# Antibody Recognition of Holo-ACP Synthase

The target is holo-ACP synthase from an Actinomycetota bacterium.

Target sequence: MDLVSVARLQHLLAVVGEPFSRKTWTTQEVTDCAGRTESLAARWAAKEATLKALGVGVDEIPMTDIEIYSQQSGAPELALSGRAAAAGRDAGLNCWSVSLSHDSGLAIAFVIGLGA

Starting antibody Fv, with heavy (H:) and light (L:) chains each numbered sequentially: VH: EVQLVESGGGVVQPGGSLRLSCAVSGFTLRFSLIHWVRQAPGKGLDWVSLIFTLYDVKYYADSVKGRFTISRDSSKNSLYLQMNSLRTEDTALYYCAKEIFTETPDNWHTRVIWGQGTMVTVSS VL: DIQMTQSPSSLSASVGDRVTITCRASQSSIGNDNWYQQKPGKAPKLLIYVGDKLQSGVPSRFSGSGSGTDFTLTISSLQPEDFATYYCQQWDSRSLTFGPGTKVDIK

Folding the sequences together gives this model.
């Protein structure tokens, strides 16, 4: 579980720009968020929570290897690829559940990884 | 307490090189926006470079592009400014400065915490 | 890039005088507007943030007003320790932008 300040994320996007966005979110995630910073912040929180569940730091795997999809229902779904998927296999975690929320300038995510 | 200590300044000839260090304490170099800012004697403040430490995203003032490189040691709380092809107009007191983000219930702001600076003199 | 001016570039004043320094920027900051005081041989010291908010430990004789492209620093009653150079500062994409400075000298 993680908390993210939407205002701080807005500031980082403004100062650092596209290199920050490109390394943090996939093109699909940016599209799914439709430019809403609180939705991007919630996905960032989900990626951070996933790293904690995997037992790795943010600098050990690409953040774009942890992707949060919007299903047609609007429900978020988490998928791992590349180095994040490898870390999941090494940790014995192959089932993922994610819940996202935002309120009052904060975004939060809850992530559970389970083994088979 | 956040602290920044610059070192590595000195006197060099034009065309020479120096490597400045910025040792930080009171925080981990992670999610940090760190600037180098310089001030020539009797002159104003002149921005030099920025690093975003999460992804090592780097930006430079046009006056130093291609000559200066900002970097960090991933295992240490230290930043570096490698200065090559130095010119007399690079003579200045060099500060490293960390951005501090503060959020209040109805707004937010940023400010910088400065080191004490390290002097670079480029002269024949 | 944001281009900034400060007015005046220098001034002489007596203890007790009211001093006003104006900053004008070519565009609004992507962050907040700040004012710094700098004495010779020292790093800049934050006085005012978000255009009008006083940093902790700064005397109440300092105040800020305005926002966006036009903002001011006022010292209501100048004290001997206020003789310094004052800088406005804005945030540009990728960089910090400082005004050219206003030197305040004792008359």
């Amino acid at each position: 579980m993680d908390l993210v300040s939407v205002a701080r994320l807005q500031h980082l996007l403004a100062v650092v720009g596209e290199p920050f966005s490109r390394k943090t979110w996939t093109t699909q995630e940016v599209t799914d968020c439709a430019g809403r910073t609180e939705s991007l912040a919630a996905r960032w929180a989900a990626k951070e929570a996933t790293l904690k569940a995997l037992g790795v730091g943010v600098d050990e795997i690409p953040m774009t290897d942890i992707e949060i999809y919007s299903q047609q229902s609007g429900a978020p779904e988490l998928a791992l690829s590349g180095r994040a998927a490898a870390a999941g296999r090494d940790a014995g975690l192959n089932c993922w559940s994610v819940s996202l929320s935002h309120d009052s300038g904060l975004a939060i995510a809850f992530v559970i990884g389970l083994g088979a | 307490e956040v602290q920044l200590v610059e070192s590595g300044g000195g006197v060099v000839q034009p065309g020479g090189s120096l490597r400045l260090s910025c040792a930080v304490s009171g925080f981990t170099l992670r999610f940090s926006l760190i600037h180098w800012v310089r001030q020539a004697p009797g002159k104003g403040l002149d921005w030099v470079s920025l690093i975003f430490t999460l992804y090592d995203v780097k930006y430079y003032a046009d006056s130093v592009k291609g000559r200066f490189t900002i970097s960090r040691d991933s295992s240490k709380n230290s930043l570096y400014l490698q200065m090559n092809s130095l010119r007399t107009e690079d003579t200045a007191l060099y500060y490293c400065a960390k951005e501090i983000f503060t959020e209040t219930p109805d707004n937010w702001h940023t400010r910088v915490i400065w080191g004490q600076g390290t002097m670079v003199t480029v002269s024949s | 890039d944001i281009q900034m001016t400060q007015s005046p570039s220098s001034l002489s004043a007596s203890v007790g005088d009211r001093v006003t320094i104006t900053c004008r920027a070519s565009q609004s900051s992507i962050g907040n507007d700040n004012w710094y005081q700098q004495k010779p041989g020292k790093a800049p010291k934050l006085l005012i943030y978000v255009g009008d908010k006083l940093q902790s430990g700064v005397p109440s004789r300092f105040s800020g007003s305005g926002s966006g492209t036009d903002f001011t620093l006022t010292i209501s009653s100048l004290q001997p320790e206020d003789f310094a150079t004052y800088y406005c500062q804005q945030w540009d994409s990728r960089s910090l932008t400082f005004g050219p400075g206003t030197k305040v000298d004792i008359k």

All structures and outcomes here are computed predictions, and no affinity was measured.

## Trial 1

Four edits were combined: H:arginine 30 to threonine, H:tyrosine 55 to histidine, H:phenylalanine 101 to leucine and H:glutamate 103 to asparagine. They were expected to reduce affinity sharply, so the starting design remained the current lead.

In CDR-H2, H:His55 still touched target Phe20 and Lys23 but lost the hydrogen bond to Thr24. In CDR-H3, H:Leu101 traded the ring's contacts with target Ala7, Arg8 and His11 for Leu12, and H:Asn103 bonded to Arg8 instead of Ser5. H:Thr30 shifted from target Val58 to Asp59. Shrinking two aromatic side chains may have loosened the fit.

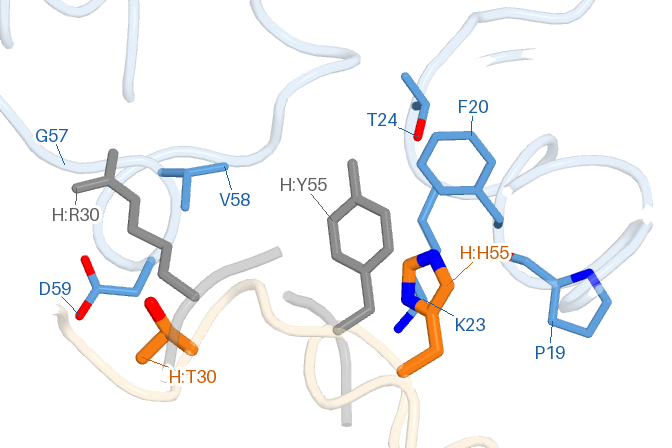
H:tyrosine 55 to histidine and H:arginine 30 to threonine near target Phe20, Lys23, Thr24, Val58 and Asp59, with old side chains gray, new ones orange and target residues blue. The close-ups each come from a single predicted structure, whose polar contacts are dashed; a bond that most other predictions lack is treated as absent in the text.

## Trial 2

The edits were H:phenylalanine 31 to leucine, H:leucine 54 to glutamine, H:tyrosine 59 to arginine and L:serine 93 to glutamate. Affinity was expected to fall.

Both H:Leu31 and H:Gln54 lost contact with target Trp44. H:Arg59 only grazed target Val16, where tyrosine had packed and hydrogen-bonded to the backbone, and L:Arg94 lost its backbone bond to Val15. L:Glu93 stayed peripheral. Polar replacements probably suited these nonpolar surfaces poorly.

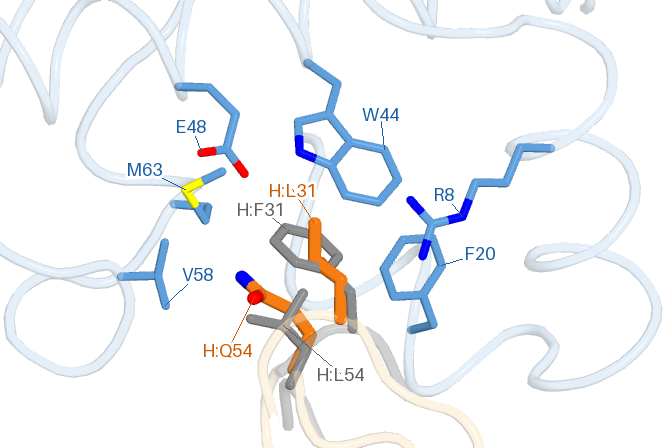
H:phenylalanine 31 to leucine and H:leucine 54 to glutamine near target Arg8, Trp44 and Val58.

## Trial 3

Changing H:leucine 54 to threonine and H:tyrosine 55 to aspartate was expected to reduce affinity greatly.

The variant could not be placed reliably on the target. The original CDR-H2 pair had covered target Trp44, Val58, Phe20 and Lys23. Short polar replacements would cover less, and aspartate is costly to bury.

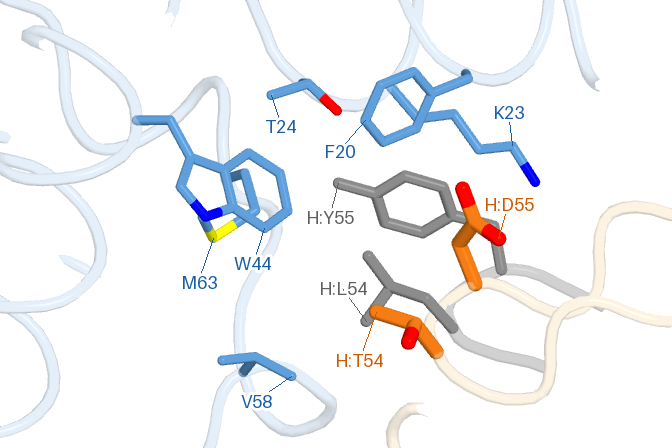
H:tyrosine 55 to aspartate and H:leucine 54 to threonine, laid onto the earlier pose near target Phe20, Lys23, Trp44 and Val58.

## Trial 4

This trial combined H:leucine 33 to arginine, H:phenylalanine 52 to asparagine, H:phenylalanine 101 to glycine and L:isoleucine 30 to glycine. A large loss of affinity was expected.

No dependable binding geometry emerged. The four original side chains, each from a different loop, had lined the target's helical surface from Ala7 to Phe20. Removing so much hydrophobic contact at once was the likely cause.

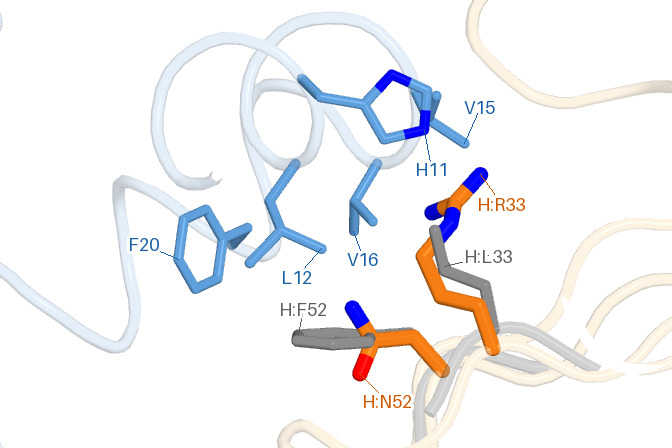
H:leucine 33 to arginine and H:phenylalanine 52 to asparagine, laid onto the earlier pose near target Leu12, Val15, Val16 and Phe20.

## Trial 5

Two CDR-H1 edits, H:phenylalanine 31 to lysine and H:isoleucine 34 to methionine, were expected to enhance affinity. This variant became the current lead.

H:Lys31 kept the backbone hydrogen bond to target Arg8 and the packing against Trp44, so an aromatic ring appeared unnecessary there. Position H:34 made no lasting target contact before or after, and H:Arg30 left target Val58. These contacts did not explain the gain.

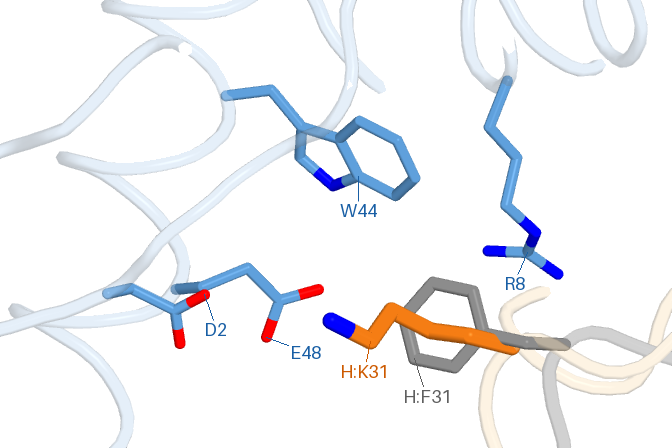
H:phenylalanine 31 to lysine near target Asp2, Arg8, Trp44 and Glu48.

## Trial 6

Next came H:lysine 31 to asparagine and H:valine 57 to isoleucine. The pair was expected to enhance affinity and was carried into the current lead.

H:Asn31 retained its predecessor's contacts and added a second hydrogen bond to target Arg8; a neutral amide can accept a bond from arginine, whereas lysine shares its charge. In CDR-H2, H:Ile57, one carbon larger, reached target Phe20 as well as Val16 and Pro19. Either edit could have supplied the gain.

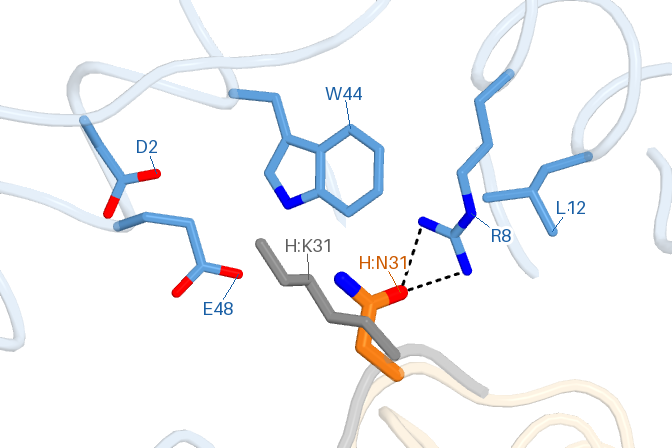
H:lysine 31 to asparagine near target Arg8, Trp44 and Glu48.

## Trial 7

With H:phenylalanine 52 to tyrosine and H:glutamate 99 to tyrosine, affinity was expected to drop steeply.

Both tyrosines preserved the old contacts, H:Tyr52 with target Leu12, Val16 and Phe20, and H:Tyr99 with His11. Elsewhere, H:Asn31 left target Trp44, L:Trp91 moved from His11 to Val15, and L:Arg94 lost its backbone bond. The added bulk may have displaced neighbors, or the hydroxyl at H:52 may have suited its nonpolar surroundings poorly.

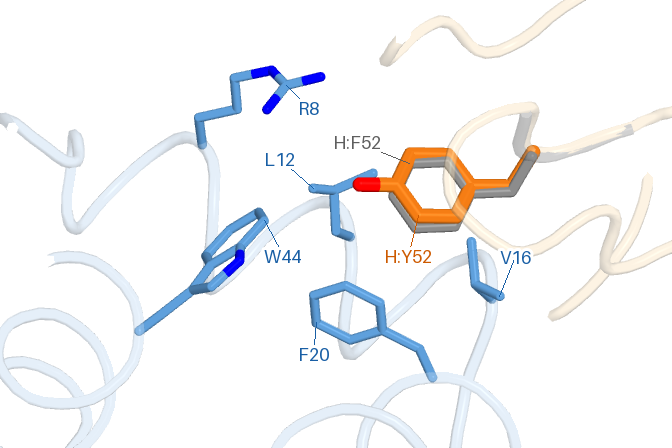
H:phenylalanine 52 to tyrosine near target Leu12, Val16 and Phe20.

## Trial 8

Pairing H:tyrosine 55 to phenylalanine with L:arginine 94 to tyrosine was expected to leave affinity about the same. The current lead was retained.

H:Phe55 gave up target Thr24 and its hydrogen bond, kept Phe20, Lys23 and Met63, and gained Val58. In CDR-L3, L:Tyr94 packed against target Val15 in place of a backbone bond. The ring at H:55 seemed to matter more than its hydroxyl.

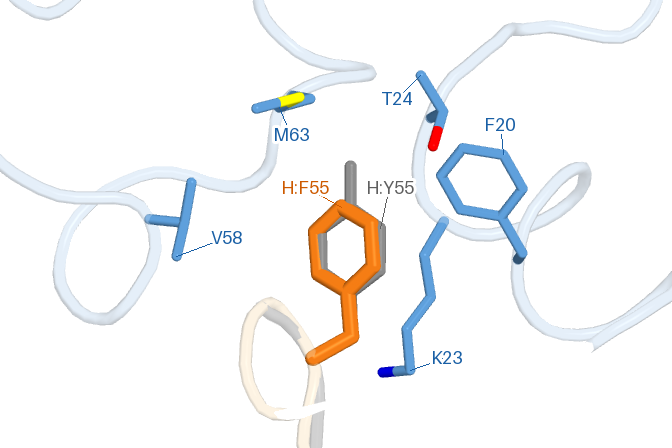
H:tyrosine 55 to phenylalanine near target Phe20, Lys23, Thr24, Val58 and Met63.

## Trial 9

The edits H:asparagine 31 to glycine and H:phenylalanine 52 to alanine were expected to reduce affinity.

H:Gly31 lost both bonds to target Arg8 and the Trp44 contact, while H:Ala52 reached only Val16. H:Leu54 picked up target Phe20, perhaps partly filling the gap. The current lead's salt bridge from H:Arg30 to target Glu48 also disappeared.

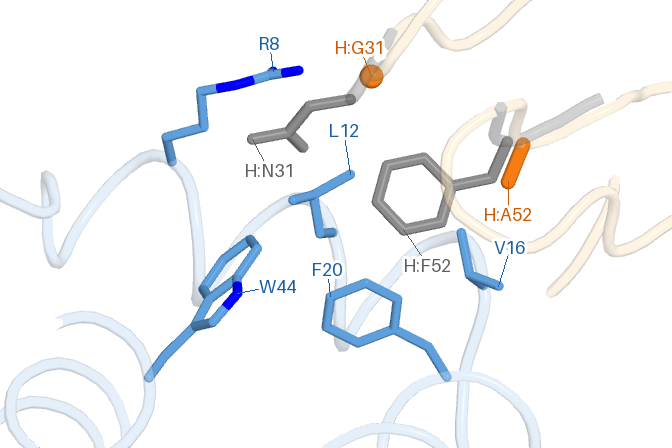
H:phenylalanine 52 to alanine and H:asparagine 31 to glycine near target Arg8, Leu12, Val16 and Phe20.

## Trial 10

Here the edits were H:leucine 54 to lysine, H:tyrosine 55 to glycine, H:isoleucine 57 to phenylalanine and H:glutamate 103 to proline. Together they were expected to reduce affinity severely.

The variant's position on the target was uncertain. As in trial 3, the hydrophobic pair at H:54 and H:55 was gone, a plausible cause, though the other edits could not be judged separately.

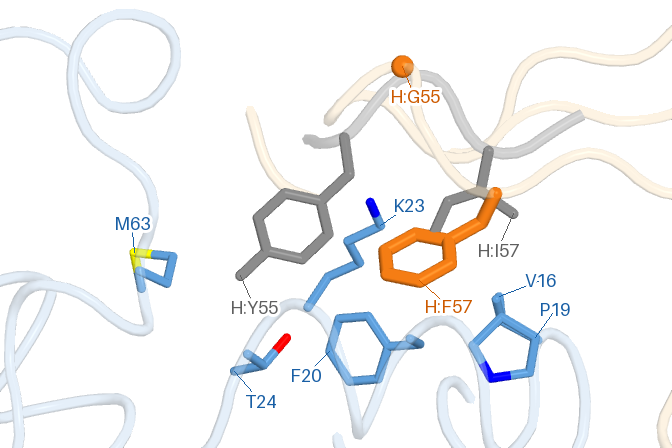
H:isoleucine 57 to phenylalanine and H:tyrosine 55 to glycine near target Val16, Pro19, Phe20 and Lys23.

## Trial 11

For H:arginine 30 to lysine with H:tyrosine 59 to histidine, the expected result was much lower affinity.

H:Lys30 kept the charge but not the salt bridge to target Glu48, possibly lacking arginine's reach. H:His59 still bonded to the target Val16 backbone but no longer packed against that residue. Neighboring contacts with target Trp44, Leu12 and Val15 were also lost, despite the modest chemical changes.

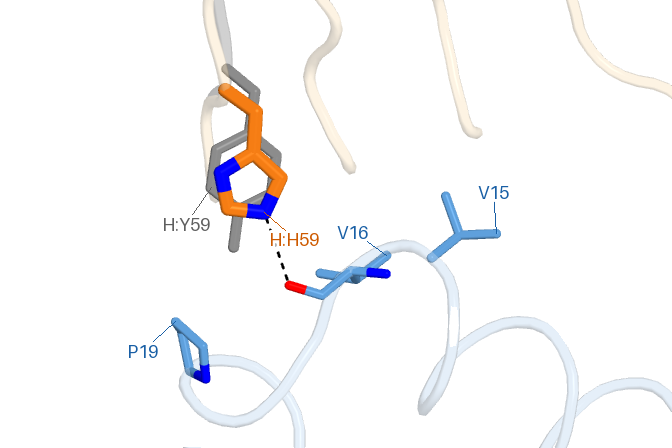
H:tyrosine 59 to histidine near target Val15, Val16 and Pro19.

## Trial 12

This variant carried H:tyrosine 55 to phenylalanine, H:glutamate 103 to asparagine, H:arginine 111 to tyrosine and H:valine 112 to leucine. It was expected to enhance affinity and became the current lead.

H:Phe55 packed as in trial 8. H:Asn103 lost the bond to target Ser5 and merely brushed that strand, while H:Asn31 left Trp44. Positions H:111 and H:112 had no persistent target contact. They may have helped shape CDR-H3, but the contacts left the gain unexplained.

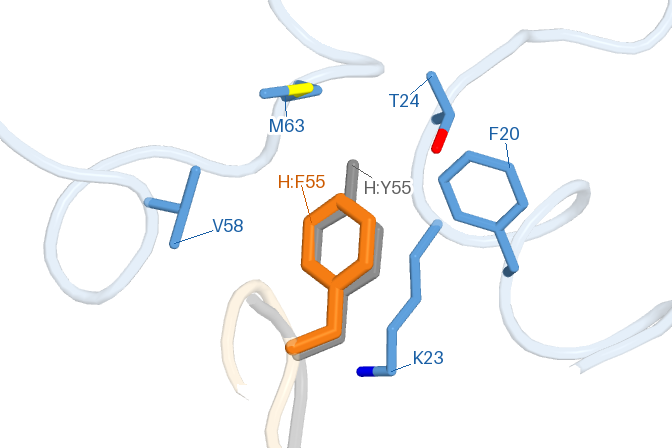
H:tyrosine 55 to phenylalanine near target Phe20, Lys23, Val58 and Met63.

## Trial 13

The edits were H:asparagine 103 to glutamate, H:tryptophan 108 to tyrosine, L:glycine 51 to alanine and L:glutamine 55 to alanine. Affinity was expected to hold steady, and none was kept.

H:Glu103 restored the bond to target Ser5, while the smaller H:Tyr108 kept Ala7 but lost His11. Both CDR-L2 positions made no steady target contact. The changes may have offset each other or mattered little.

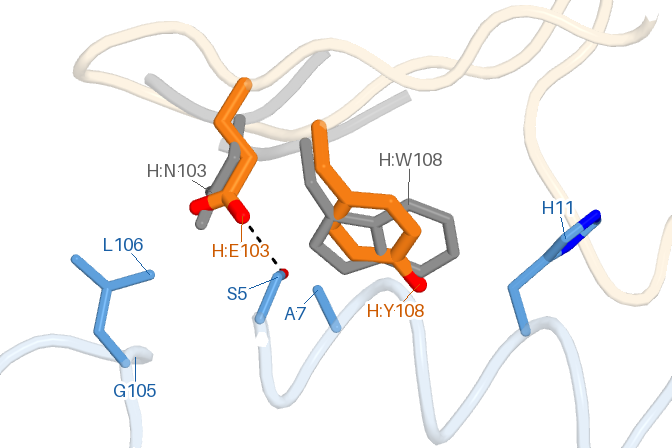
H:tryptophan 108 to tyrosine and H:asparagine 103 to glutamate near target Ser5, Ala7 and His11.

## Trial 14

Changing H:isoleucine 57 to glycine and H:threonine 110 to glycine was expected to reduce affinity substantially.

Contacts from H:57 to target Val16, Pro19 and Phe20 vanished, as did that from H:110 to His11. H:Phe55 exchanged target Val58 and Met63 for Val16 and Pro19, and H:Leu54 lost Trp44. The ring apparently slid toward the vacancy, sacrificing its own packing.

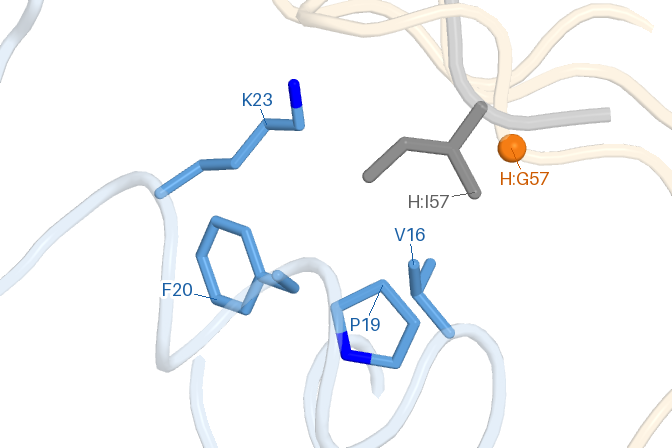
H:isoleucine 57 to glycine near target Val16, Pro19 and Phe20.

## Trial 15

Two CDR-H3 edits, H:glutamate 99 to tyrosine and H:phenylalanine 101 to aspartate, were expected to lower affinity.

H:Tyr99 touched target His11 without glutamate's hydrogen bond. H:Asp101 lost target Ala7 and touched Arg8 without forming a salt bridge. An opposite charge nearby seemed a poor substitute for aromatic packing.

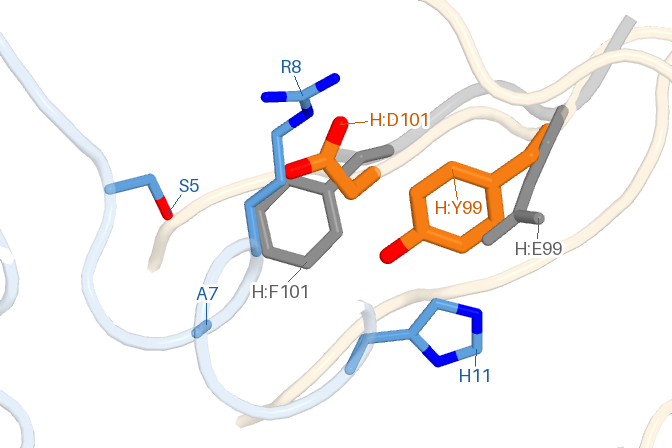
H:phenylalanine 101 to aspartate and H:glutamate 99 to tyrosine near target Ala7, Arg8 and His11.

## Trial 16

This trial joined H:phenylalanine 52 to glutamine with L:aspartate 92 to asparagine, L:arginine 94 to lysine and L:serine 95 to threonine. A reduction in affinity was expected.

H:Gln52 lost target Leu12, and H:Asn31 lost its extra bond to Arg8. The CDR-L3 contacts changed little, with L:Lys94 preserving the backbone bond to target Val15. Placing an amide in the hydrophobic patch was the likeliest cost.

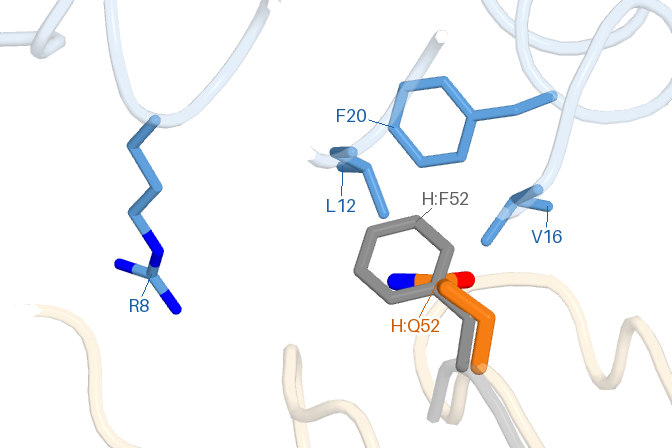
H:phenylalanine 52 to glutamine near target Arg8, Leu12, Val16 and Phe20.

## The resulting design

The best design came from trial 12 and was expected to have much higher affinity than the start, with a confidently predicted interface. It carried H:Asn31, H:Met34, H:Phe55, H:Ile57, H:Asn103, H:Tyr111 and H:Leu112.

Final sequence: VH: EVQLVESGGGVVQPGGSLRLSCAVSGFTLRNSLMHWVRQAPGKGLDWVSLIFTLFDIKYYADSVKGRFTISRDSSKNSLYLQMNSLRTEDTALYYCAKEIFTNTPDNWHTYLIWGQGTMVTVSS VL: DIQMTQSPSSLSASVGDRVTITCRASQSSIGNDNWYQQKPGKAPKLLIYVGDKLQSGVPSRFSGSGSGTDFTLTISSLQPEDFATYYCQQWDSRSLTFGPGTKVDIK

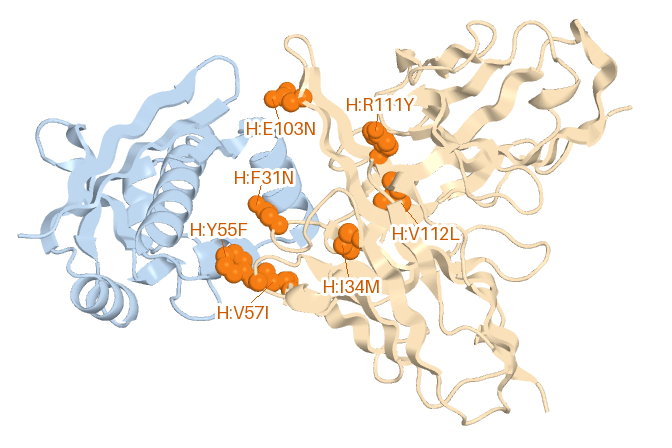
The whole final complex, with the target pale blue, the binder pale orange and side chains differing from the start as orange spheres.

## What the target wants

The predictions favored hydrophobic coverage by CDR-H2: phenylalanine at H:52 against target Leu12, Val16 and Phe20, leucine at H:54 against Trp44 and Val58, phenylalanine or tyrosine at H:55 against Phe20 and Lys23, and isoleucine at H:57 against Val16, Pro19 and Phe20. H:Phe101 covered target Ala7 and Arg8, while H:Leu33, H:Trp108, H:Thr110, L:Ile30 and L:Trp91 extended the packing along that helix.

The favored polar pairings were H:Arg30 with target Glu48, H:Asn31 with Arg8, H:Glu99 with His11, and H:Tyr59 with the Val16 backbone. Bonds to target Thr24 and Ser5 appeared dispensable.

Because edits always came in groups, single-position preferences remained inferences. The predictions argued against glycine at packing positions, small or charged replacements in the hydrophobic patch, and assuming that a similar side chain would do: every variant that replaced H:Phe52, even with tyrosine, was expected to lose affinity.